Client: The target is an HTH cro/C1-type domain-containing protein from Bacteroidales, possibly just one domain of it: MKPLGQLIKEELAAQERSVSWFARKLNIDRSNVYRLFQKNSIDTLLLARICRVLGKNFFEILSGEFDRVHNSRQ

The starting nanobody is: QVQLQESGGGLVQAGGSLRLSCKASGITVSNVLNTWYRQAPGKERELVALIIGGKPIHTVDSVKGRFTISRDNVQNTVYLEMNNLKPEDTAVYYCNAVDLDELEQYWGQGTQVTVSS

Predicted structure:
């Protein structure tokens, strides 16, 4: 799985929303948004807020990877 | 008033097992995200495992197959079962809860886990 920050960056781009818009919606500085894109691990409250802002359930993506690994059979 | 109380930490030899507990009080909603984090001395706090509504959602690669998160909804208690413990698992383990409706976060005080070689 790609780093979670990269998945979020890709979703923002797919929705054609700017980093400035995203920072404003999250009430954080633009520099912190760029830092977020670089991280593999994200605070769970922040991730929940990101899901609400983008209308996408990133926890489901994590859950899909969890289920794939634990249910992986040949 | 939401309160999280961790227990179950301690000193254990490598290869051993521990079960951490996190009992919540004051949370009355079922839409809660529970997370275990850990922080070793001199390192940033890292996510270990998370669970929503009784379903485990994610476990970090470094502990996959060794750590299991679960929740007892009747007792309002979250567990972290830690097996095959290694010295690198030594850290303070923190219980975290996020109310997914109100987007409010709560932390426990932490419990020390020390794994000796």

Where do they meet?

Consultant: On a mostly helical surface. Numbering each chain sequentially, the nanobody's CDR1 covers target Thr44 and Phe59, and framework Tyr37 hydrogen-bonds to that threonine. CDR2 lies along target Phe59, Leu62, Ser63, Phe66 and Asp67, while CDR3 reaches target Leu45, Ala48, Arg49 and Arg52. All structures and binding effects here come from calculation, not experiment. Each mutant is compared with the baseline, the best design so far.

Client: What happens with leucine 33 to glutamate in CDR1 and aspartate 101 to valine in CDR3?

Consultant: Predicted affinity decreases sharply, and no reliable pose emerges. Binder Leu33 rests on target Thr44 and Phe59, where a buried charge is probably costly. Binder Asp101 bonds to target Arg52 through its backbone, which valine could also offer, but the two effects cannot be separated.

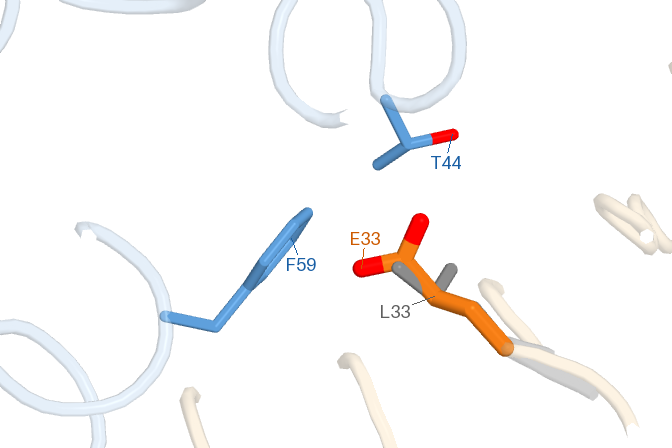
Leucine 33 to glutamate, overlaid on the baseline pose near target Thr44 and Phe59, with the old side chain gray, the new orange and target residues blue. In every panel, a dashed line is a polar contact in that particular model; a bond that most other predictions lack is treated as absent in the text.

Client: And valine 98 to isoleucine, in CDR3?

Consultant: The calculation strongly disfavors it and cannot place the binder with confidence. Binder Val98 packs against target Leu45. Isoleucine adds just one carbon, and that contact alone does not explain so large a loss.

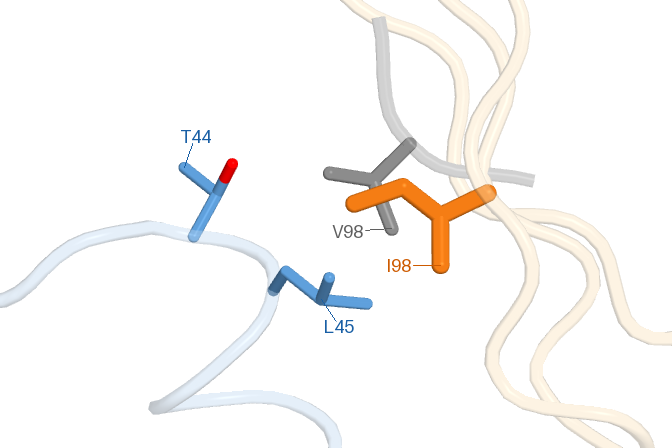
Valine 98 to isoleucine, with target Thr44 and Leu45.

Client: What about asparagine 31 to serine, leucine 33 to valine, isoleucine 57 to valine and aspartate 101 to glutamate?

Consultant: This mutant is disfavored. Binder position 31 makes no steady contact either way, and the other three keep their partners: Val33 on target Thr44 and Phe59, Val57 on target Leu62 and Ser63, and Glu101's backbone on target Arg52. Binder Thr35 even trades packing for a hydrogen bond with target Thr44. The contacts offer no clear cause.

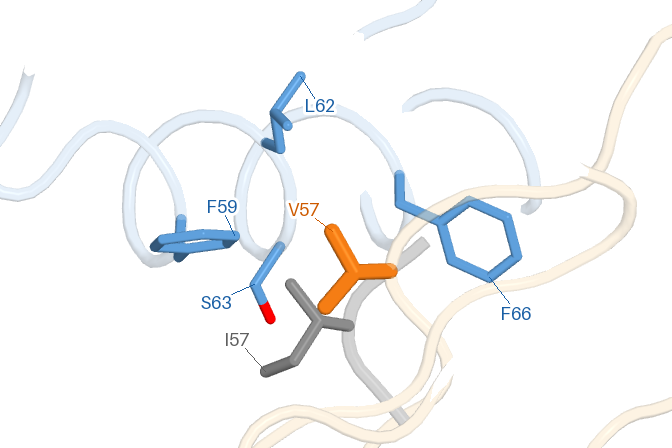
Isoleucine 57 to valine, with target Phe59, Leu62, Ser63 and Phe66.

Client: Take isoleucine 57 to valine and histidine 58 to tyrosine in CDR2, with leucine 103 to glutamate and glutamate 104 to valine in CDR3.

Consultant: Predicted affinity decreases steeply, with no dependable pose. In the baseline, binder Ile57 and His58 lie on target Leu62, and binder Glu104 only grazes target Leu45. Binder Leu103 covers target Ala48, Arg49 and Arg52. Glutamate might seem suited to arginines, but it gives up that nonpolar cover, one possible cause among four.

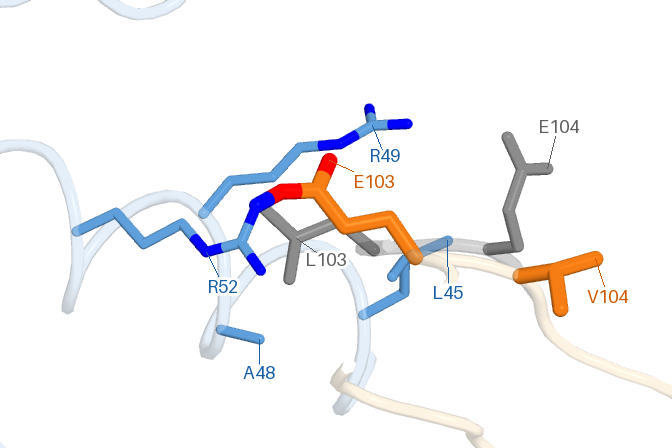
Leucine 103 to glutamate and glutamate 104 to valine, with target Leu45, Ala48, Arg49 and Arg52.

Client: How about leucine 50 to tyrosine, isoleucine 52 to valine and isoleucine 57 to arginine, all in CDR2, plus glutamate 104 to arginine?

Consultant: They are heavily disfavored, and the pose becomes uncertain. Binder Leu50 sits at the edge of target Thr44 and Phe59, binder Ile52 leans on that phenylalanine, and binder Ile57 on target Leu62 and Ser63. Added bulk and charge may fit this largely nonpolar patch poorly.

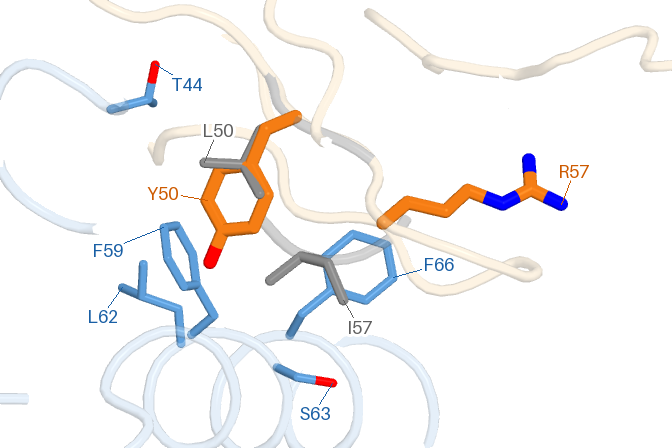
Isoleucine 57 to arginine and leucine 50 to tyrosine, overlaid on the baseline pose near target Thr44, Phe59, Leu62, Ser63 and Phe66.

Client: And threonine 35 to alanine, lysine 55 to histidine, asparagine 96 to glutamine and valine 98 to methionine?

Consultant: Predicted affinity decreases greatly, leaving no trustworthy pose. In CDR2, binder Lys55 hydrogen-bonds to target Ser63 and forms a salt bridge with target Asp67, which a shorter, mostly neutral histidine is unlikely to reproduce. The other substitutions alter the binder's surface against target Thr44 and Leu45, so they may contribute too.

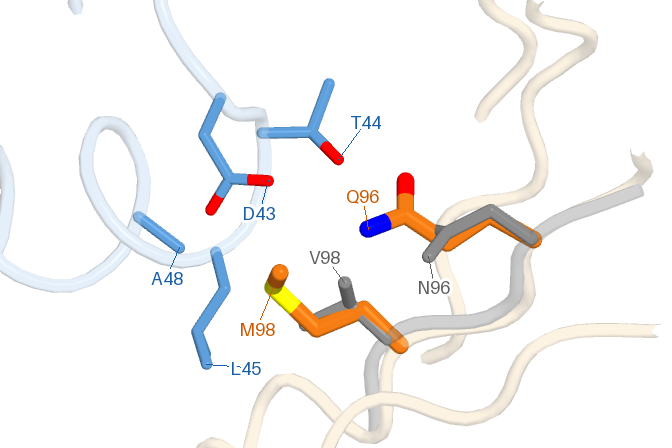
Valine 98 to methionine and asparagine 96 to glutamine, overlaid on the baseline pose near target Asp43, Thr44, Leu45 and Ala48.

Client: What of leucine 50 to isoleucine, histidine 58 to phenylalanine, valine 98 to isoleucine and leucine 100 to isoleucine?

Consultant: The calculation disfavors the set. Binder Ile50 and Ile98 both pack against target Thr44, and binder Ile100 keeps the backbone bond to target Arg52. However, binder Phe58 leaves target Leu62 and only brushes Phe66, while binder Ile52 loses target Phe59, which may explain the decline. Isoleucine at 98 evidently can fit in some settings.

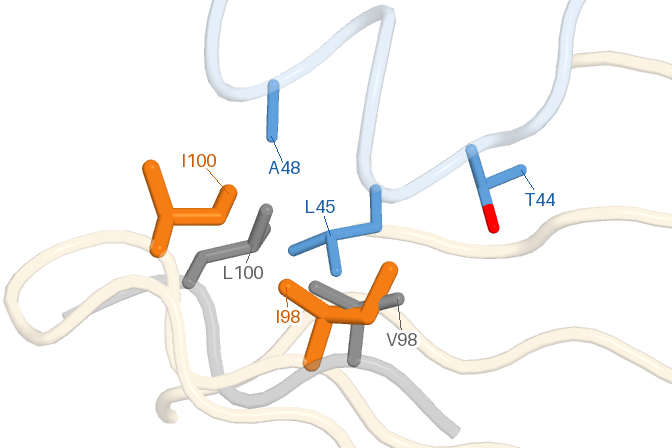
Valine 98 to isoleucine and leucine 100 to isoleucine, with target Thr44, Leu45 and Ala48.

Client: Suppose we combine leucine 50 to isoleucine, proline 56 to isoleucine, leucine 100 to tyrosine and leucine 103 to isoleucine.

Consultant: Predicted affinity decreases markedly, without a credible pose. In CDR2, binder Pro56 meets target Phe66, while binder Leu100 and Leu103 flank target Arg52. Losing proline's rigidity or reshaping the CDR3 side chains could each spoil the fit.

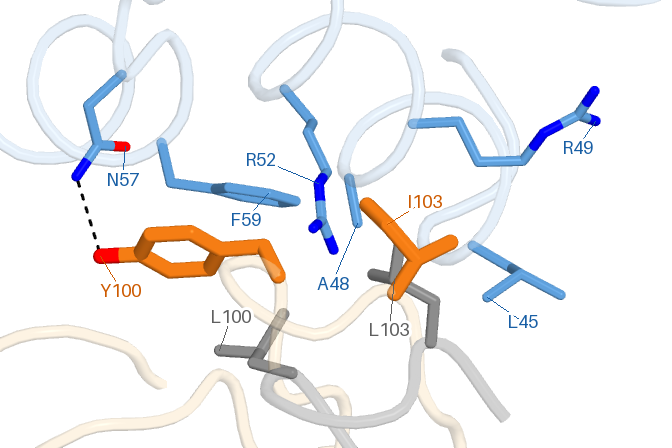
Leucine 103 to isoleucine and leucine 100 to tyrosine, with target Leu45, Ala48, Arg49, Arg52, Asn57 and Phe59.

Client: And leucine 33 to isoleucine with leucine 50 to aspartate?

Consultant: The pair is strongly disfavored, and the binder finds no convincing placement. Both positions face target Thr44 and Phe59. Isoleucine preserves the nonpolar character, so the likelier cause is aspartate's charge beside the aromatic ring.

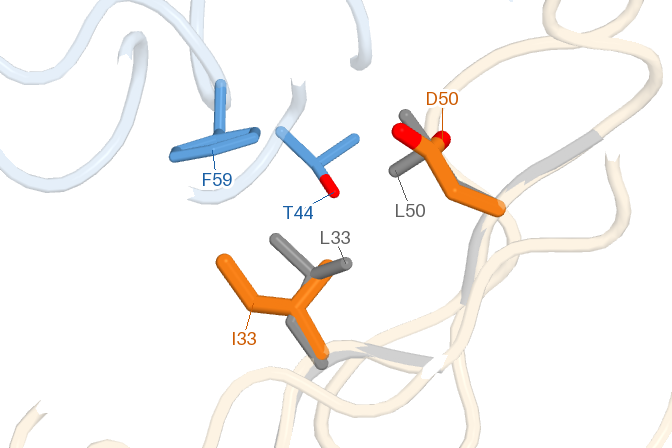
Leucine 33 to isoleucine and leucine 50 to aspartate, overlaid on the baseline pose near target Thr44 and Phe59.

Client: What does histidine 58 to tyrosine do alone?

Consultant: Predicted affinity increases, and this becomes the baseline. Where histidine packs on target Leu62, tyrosine only skims Leu62 and Phe66. Binder Val98 gains target Thr44, while binder Ile57 loses target Leu62. The benefit may come from a small resettling of the interface, since the new ring's own contacts do not account for it.

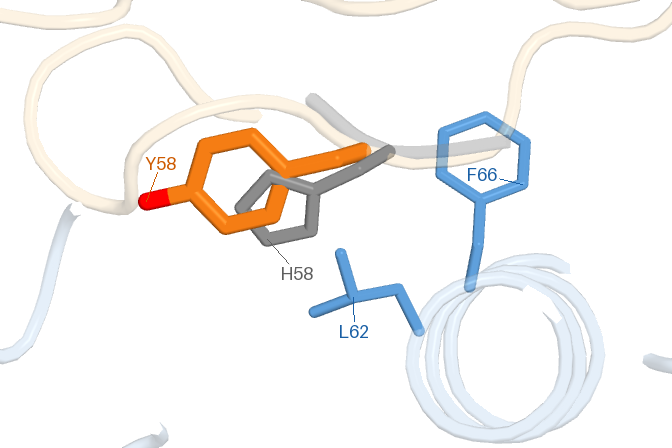
Histidine 58 to tyrosine, with target Leu62 and Phe66.

Client: How about leucine 33 to valine with glutamine 105 to glutamate, in CDR3?

Consultant: The calculation favors the pair, and both carry forward. Binder Val33 still covers target Thr44 and Phe59, and binder Glu105 still lies on target Leu45. A hydrogen bond to target Thr44 now comes from binder Thr35 instead of Asn96. Binder Leu100 gains target Phe59, though binder Leu103 loses target Arg49. Valine may let its neighbors settle closer, but it also appears in an earlier disfavored mutant, so neither substitution earns sole credit.

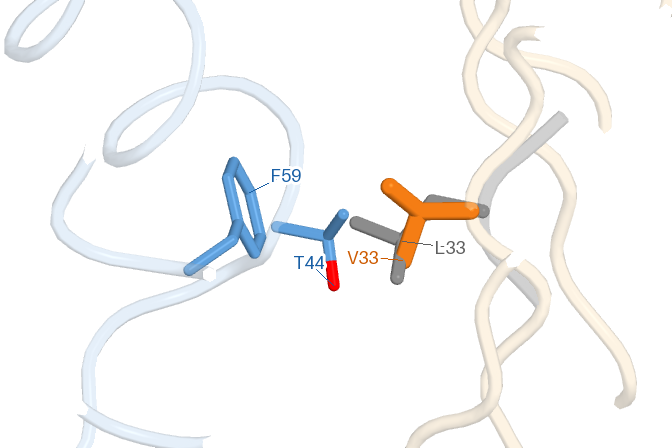
Leucine 33 to valine, with target Thr44 and Phe59.

Client: And isoleucine 57 to leucine?

Consultant: Predicted affinity decreases sharply. Both isomers pack against target Phe59 and Ser63, so the contacts leave this unexplained. Perhaps branching close to the backbone matters for the shape of CDR2.

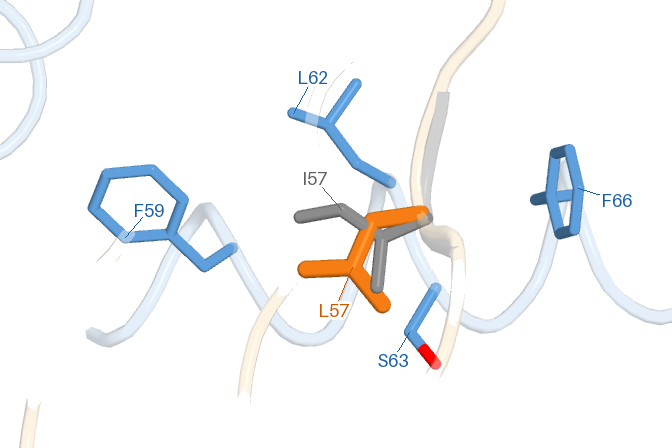
Isoleucine 57 to leucine, with target Phe59, Leu62, Ser63 and Phe66.

Client: Consider proline 56 to phenylalanine, isoleucine 57 to phenylalanine, leucine 100 to proline and leucine 103 to valine.

Consultant: That mutant is heavily disfavored and has no reliable pose. Two large rings replace compact binder residues facing target Phe59, Ser63 and Phe66. Proline also constrains the binder backbone where it bonds to target Arg52, and valine shortens the reach toward target Ala48. Any of these could be responsible.

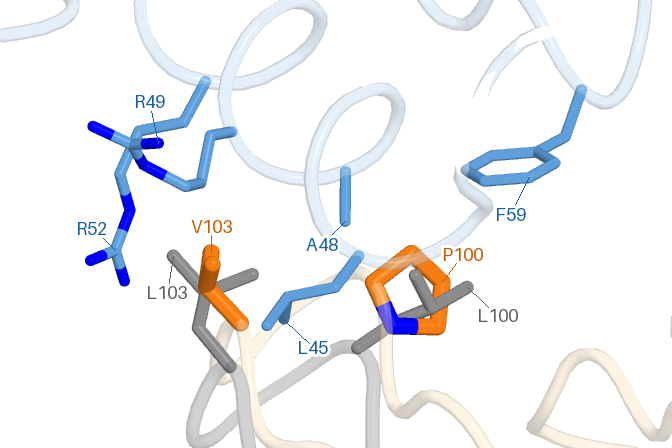
Leucine 103 to valine and leucine 100 to proline, with target Leu45, Ala48, Arg49, Arg52 and Phe59.

Client: What about valine 32 to histidine, isoleucine 52 to tyrosine, glycine 53 to lysine and glutamate 102 to leucine?

Consultant: Predicted affinity increases, and all four enter the baseline. Binder Ile52 packs only on target Phe59, whereas tyrosine covers Phe59, Glu60 and Ser63 and hydrogen-bonds to target Asn57 and Glu60. Binder Lys53 adds a salt bridge to that glutamate, where glycine offers nothing. Binder Leu50 also settles onto target Thr44 and Phe59, and binder Lys55 onto target Phe66. Binder positions 32 and 102 make no steady contact before or after, so the CDR2 pair probably drives the gain.

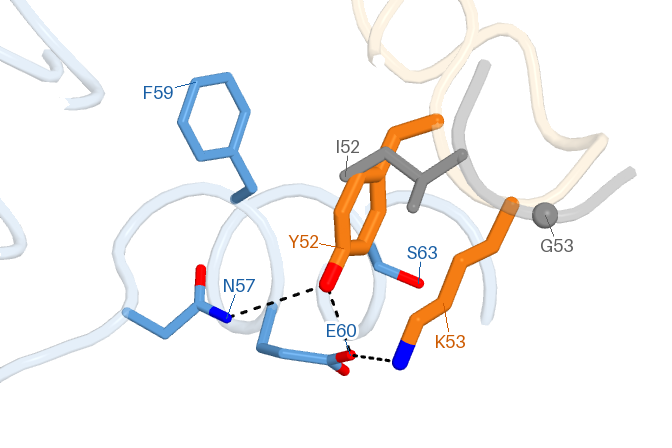
Isoleucine 52 to tyrosine and glycine 53 to lysine, with target Asn57, Phe59, Glu60 and Ser63.

Client: And valine 33 to isoleucine with tyrosine 58 to leucine?

Consultant: Predicted affinity is essentially unchanged, so the baseline stays. Binder Ile33 keeps target Thr44 and Phe59. Binder Tyr58, by now against target Ser41, gives way to a leucine on target Leu62. Both positions seem to allow some nonpolar variation, unless their effects cancel.

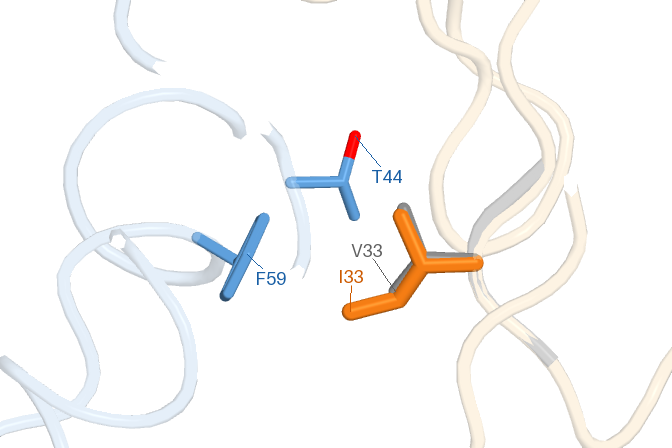
Valine 33 to isoleucine, with target Thr44 and Phe59.

Client: What does tyrosine 52 to serine do?

Consultant: The calculation disfavors it by a wide margin. Serine makes no steady contact, giving up the tyrosine's packing and its hydrogen bonds to target Asn57 and Glu60. Binder Tyr37, Leu50 and Lys55 each lose a packing contact too. This single substitution shows that position 52 matters, probably because a hydroxyl needs the ring to carry it to the target.

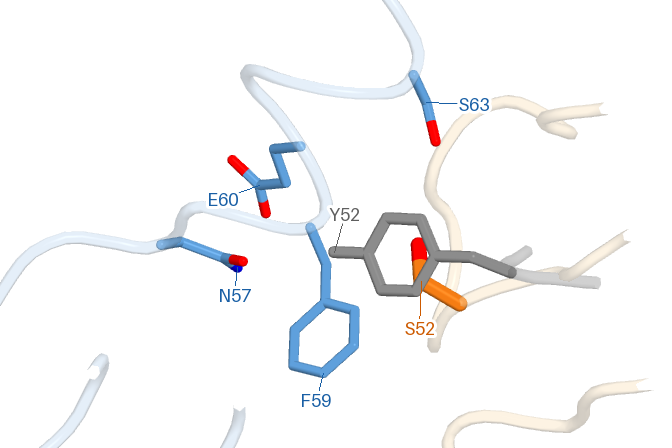
Tyrosine 52 to serine, with target Asn57, Phe59, Glu60 and Ser63.

Client: How about lysine 53 to tyrosine, proline 56 to phenylalanine, leucine 100 to isoleucine and leucine 103 to glutamine?

Consultant: Predicted affinity decreases steeply, and the pose is no longer dependable. Tyrosine cannot form the salt bridge with target Glu60, and the proline against target Phe66 is gone. Both binder leucines covering target Ala48 change as well, one to a polar residue. The losses may add up.

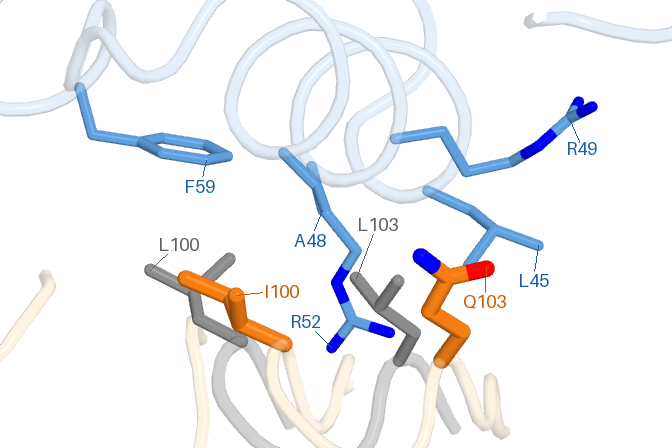
Leucine 100 to isoleucine and leucine 103 to glutamine, with target Leu45, Ala48, Arg49, Arg52 and Phe59.

Client: And tyrosine 52 to arginine with asparagine 96 to glutamine?

Consultant: These are disfavored. The new arginine packs on target Phe59 and forms a salt bridge with Glu60, but loses target Asn57 and Ser63. Binder Gln96 only grazes target Asp43, Thr44 and Leu45. Binder Tyr37 gains a hydrogen bond to that aspartate, while binder Glu105 comes near enough to risk repulsion. A salt bridge seems not to replace the ring's broader fit, though glutamine may share the blame.

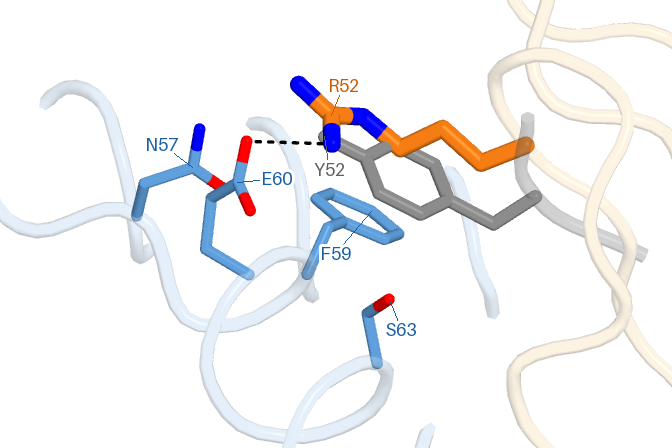
Tyrosine 52 to arginine, with target Asn57, Phe59, Glu60 and Ser63.

Client: What of leucine 50 to threonine, tyrosine 52 to phenylalanine, tyrosine 58 to aspartate and valine 98 to leucine?

Consultant: Predicted affinity decreases. Binder Phe52 keeps the ring's packing but lacks the hydroxyl for target Asn57 and Glu60. Binder Thr50 loses target Phe59, and binder Thr35 loses its bond to target Thr44. Binder Asp58 hydrogen-bonds to target Ser41, and binder Leu98 retains target Thr44 and Leu45. The lost bonds and thinner packing plausibly explain the drop.

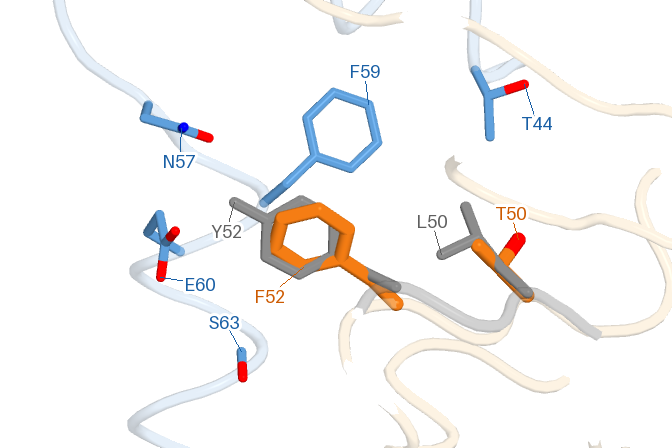
Tyrosine 52 to phenylalanine and leucine 50 to threonine, with target Thr44, Asn57, Phe59, Glu60 and Ser63.

Client: Which design comes out best?

Consultant: The standing baseline, carrying His32, Val33, Tyr52, Lys53, Tyr58, Leu102 and Glu105. Its predicted affinity is far above the starting design's, and its modelled interface is confident. Its sequence is: QVQLQESGGGLVQAGGSLRLSCKASGITVSNHVNTWYRQAPGKERELVALIYKGKPIYTVDSVKGRFTISRDNVQNTVYLEMNNLKPEDTAVYYCNAVDLDLLEEYWGQGTQVTVSS

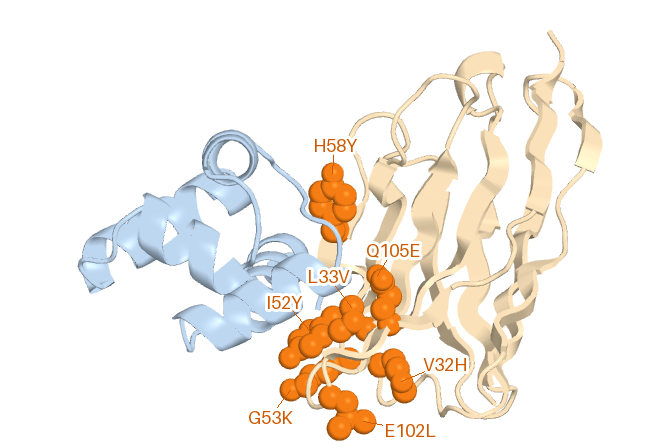
The whole final complex, target pale blue and binder pale orange, with side chains that differ from the start as orange spheres.

Client: So what does this target want from a binder?

Consultant: The predictions favor nonpolar cover over target Thr44 and Phe59, from binder Val33, Leu50, Ile57 and Val98, with binder Thr35 and Tyr37 hydrogen-bonding to the threonine. They favor tyrosine at binder 52, combining a ring and a hydroxyl, and lysines at 53 and 55 facing target Glu60 and Asp67. Tyrosine is preferred to histidine at 58. Binder Pro56 against target Phe66, and binder Leu100 and Leu103 around target Ala48 and Arg52, look worth keeping, although they change only in combinations.

They argue against charge at binder 33 or 50, a small residue at 52, and assuming that similar side chains are interchangeable: leucine at 57 and isoleucine at 98 are each strongly disfavored as single substitutions.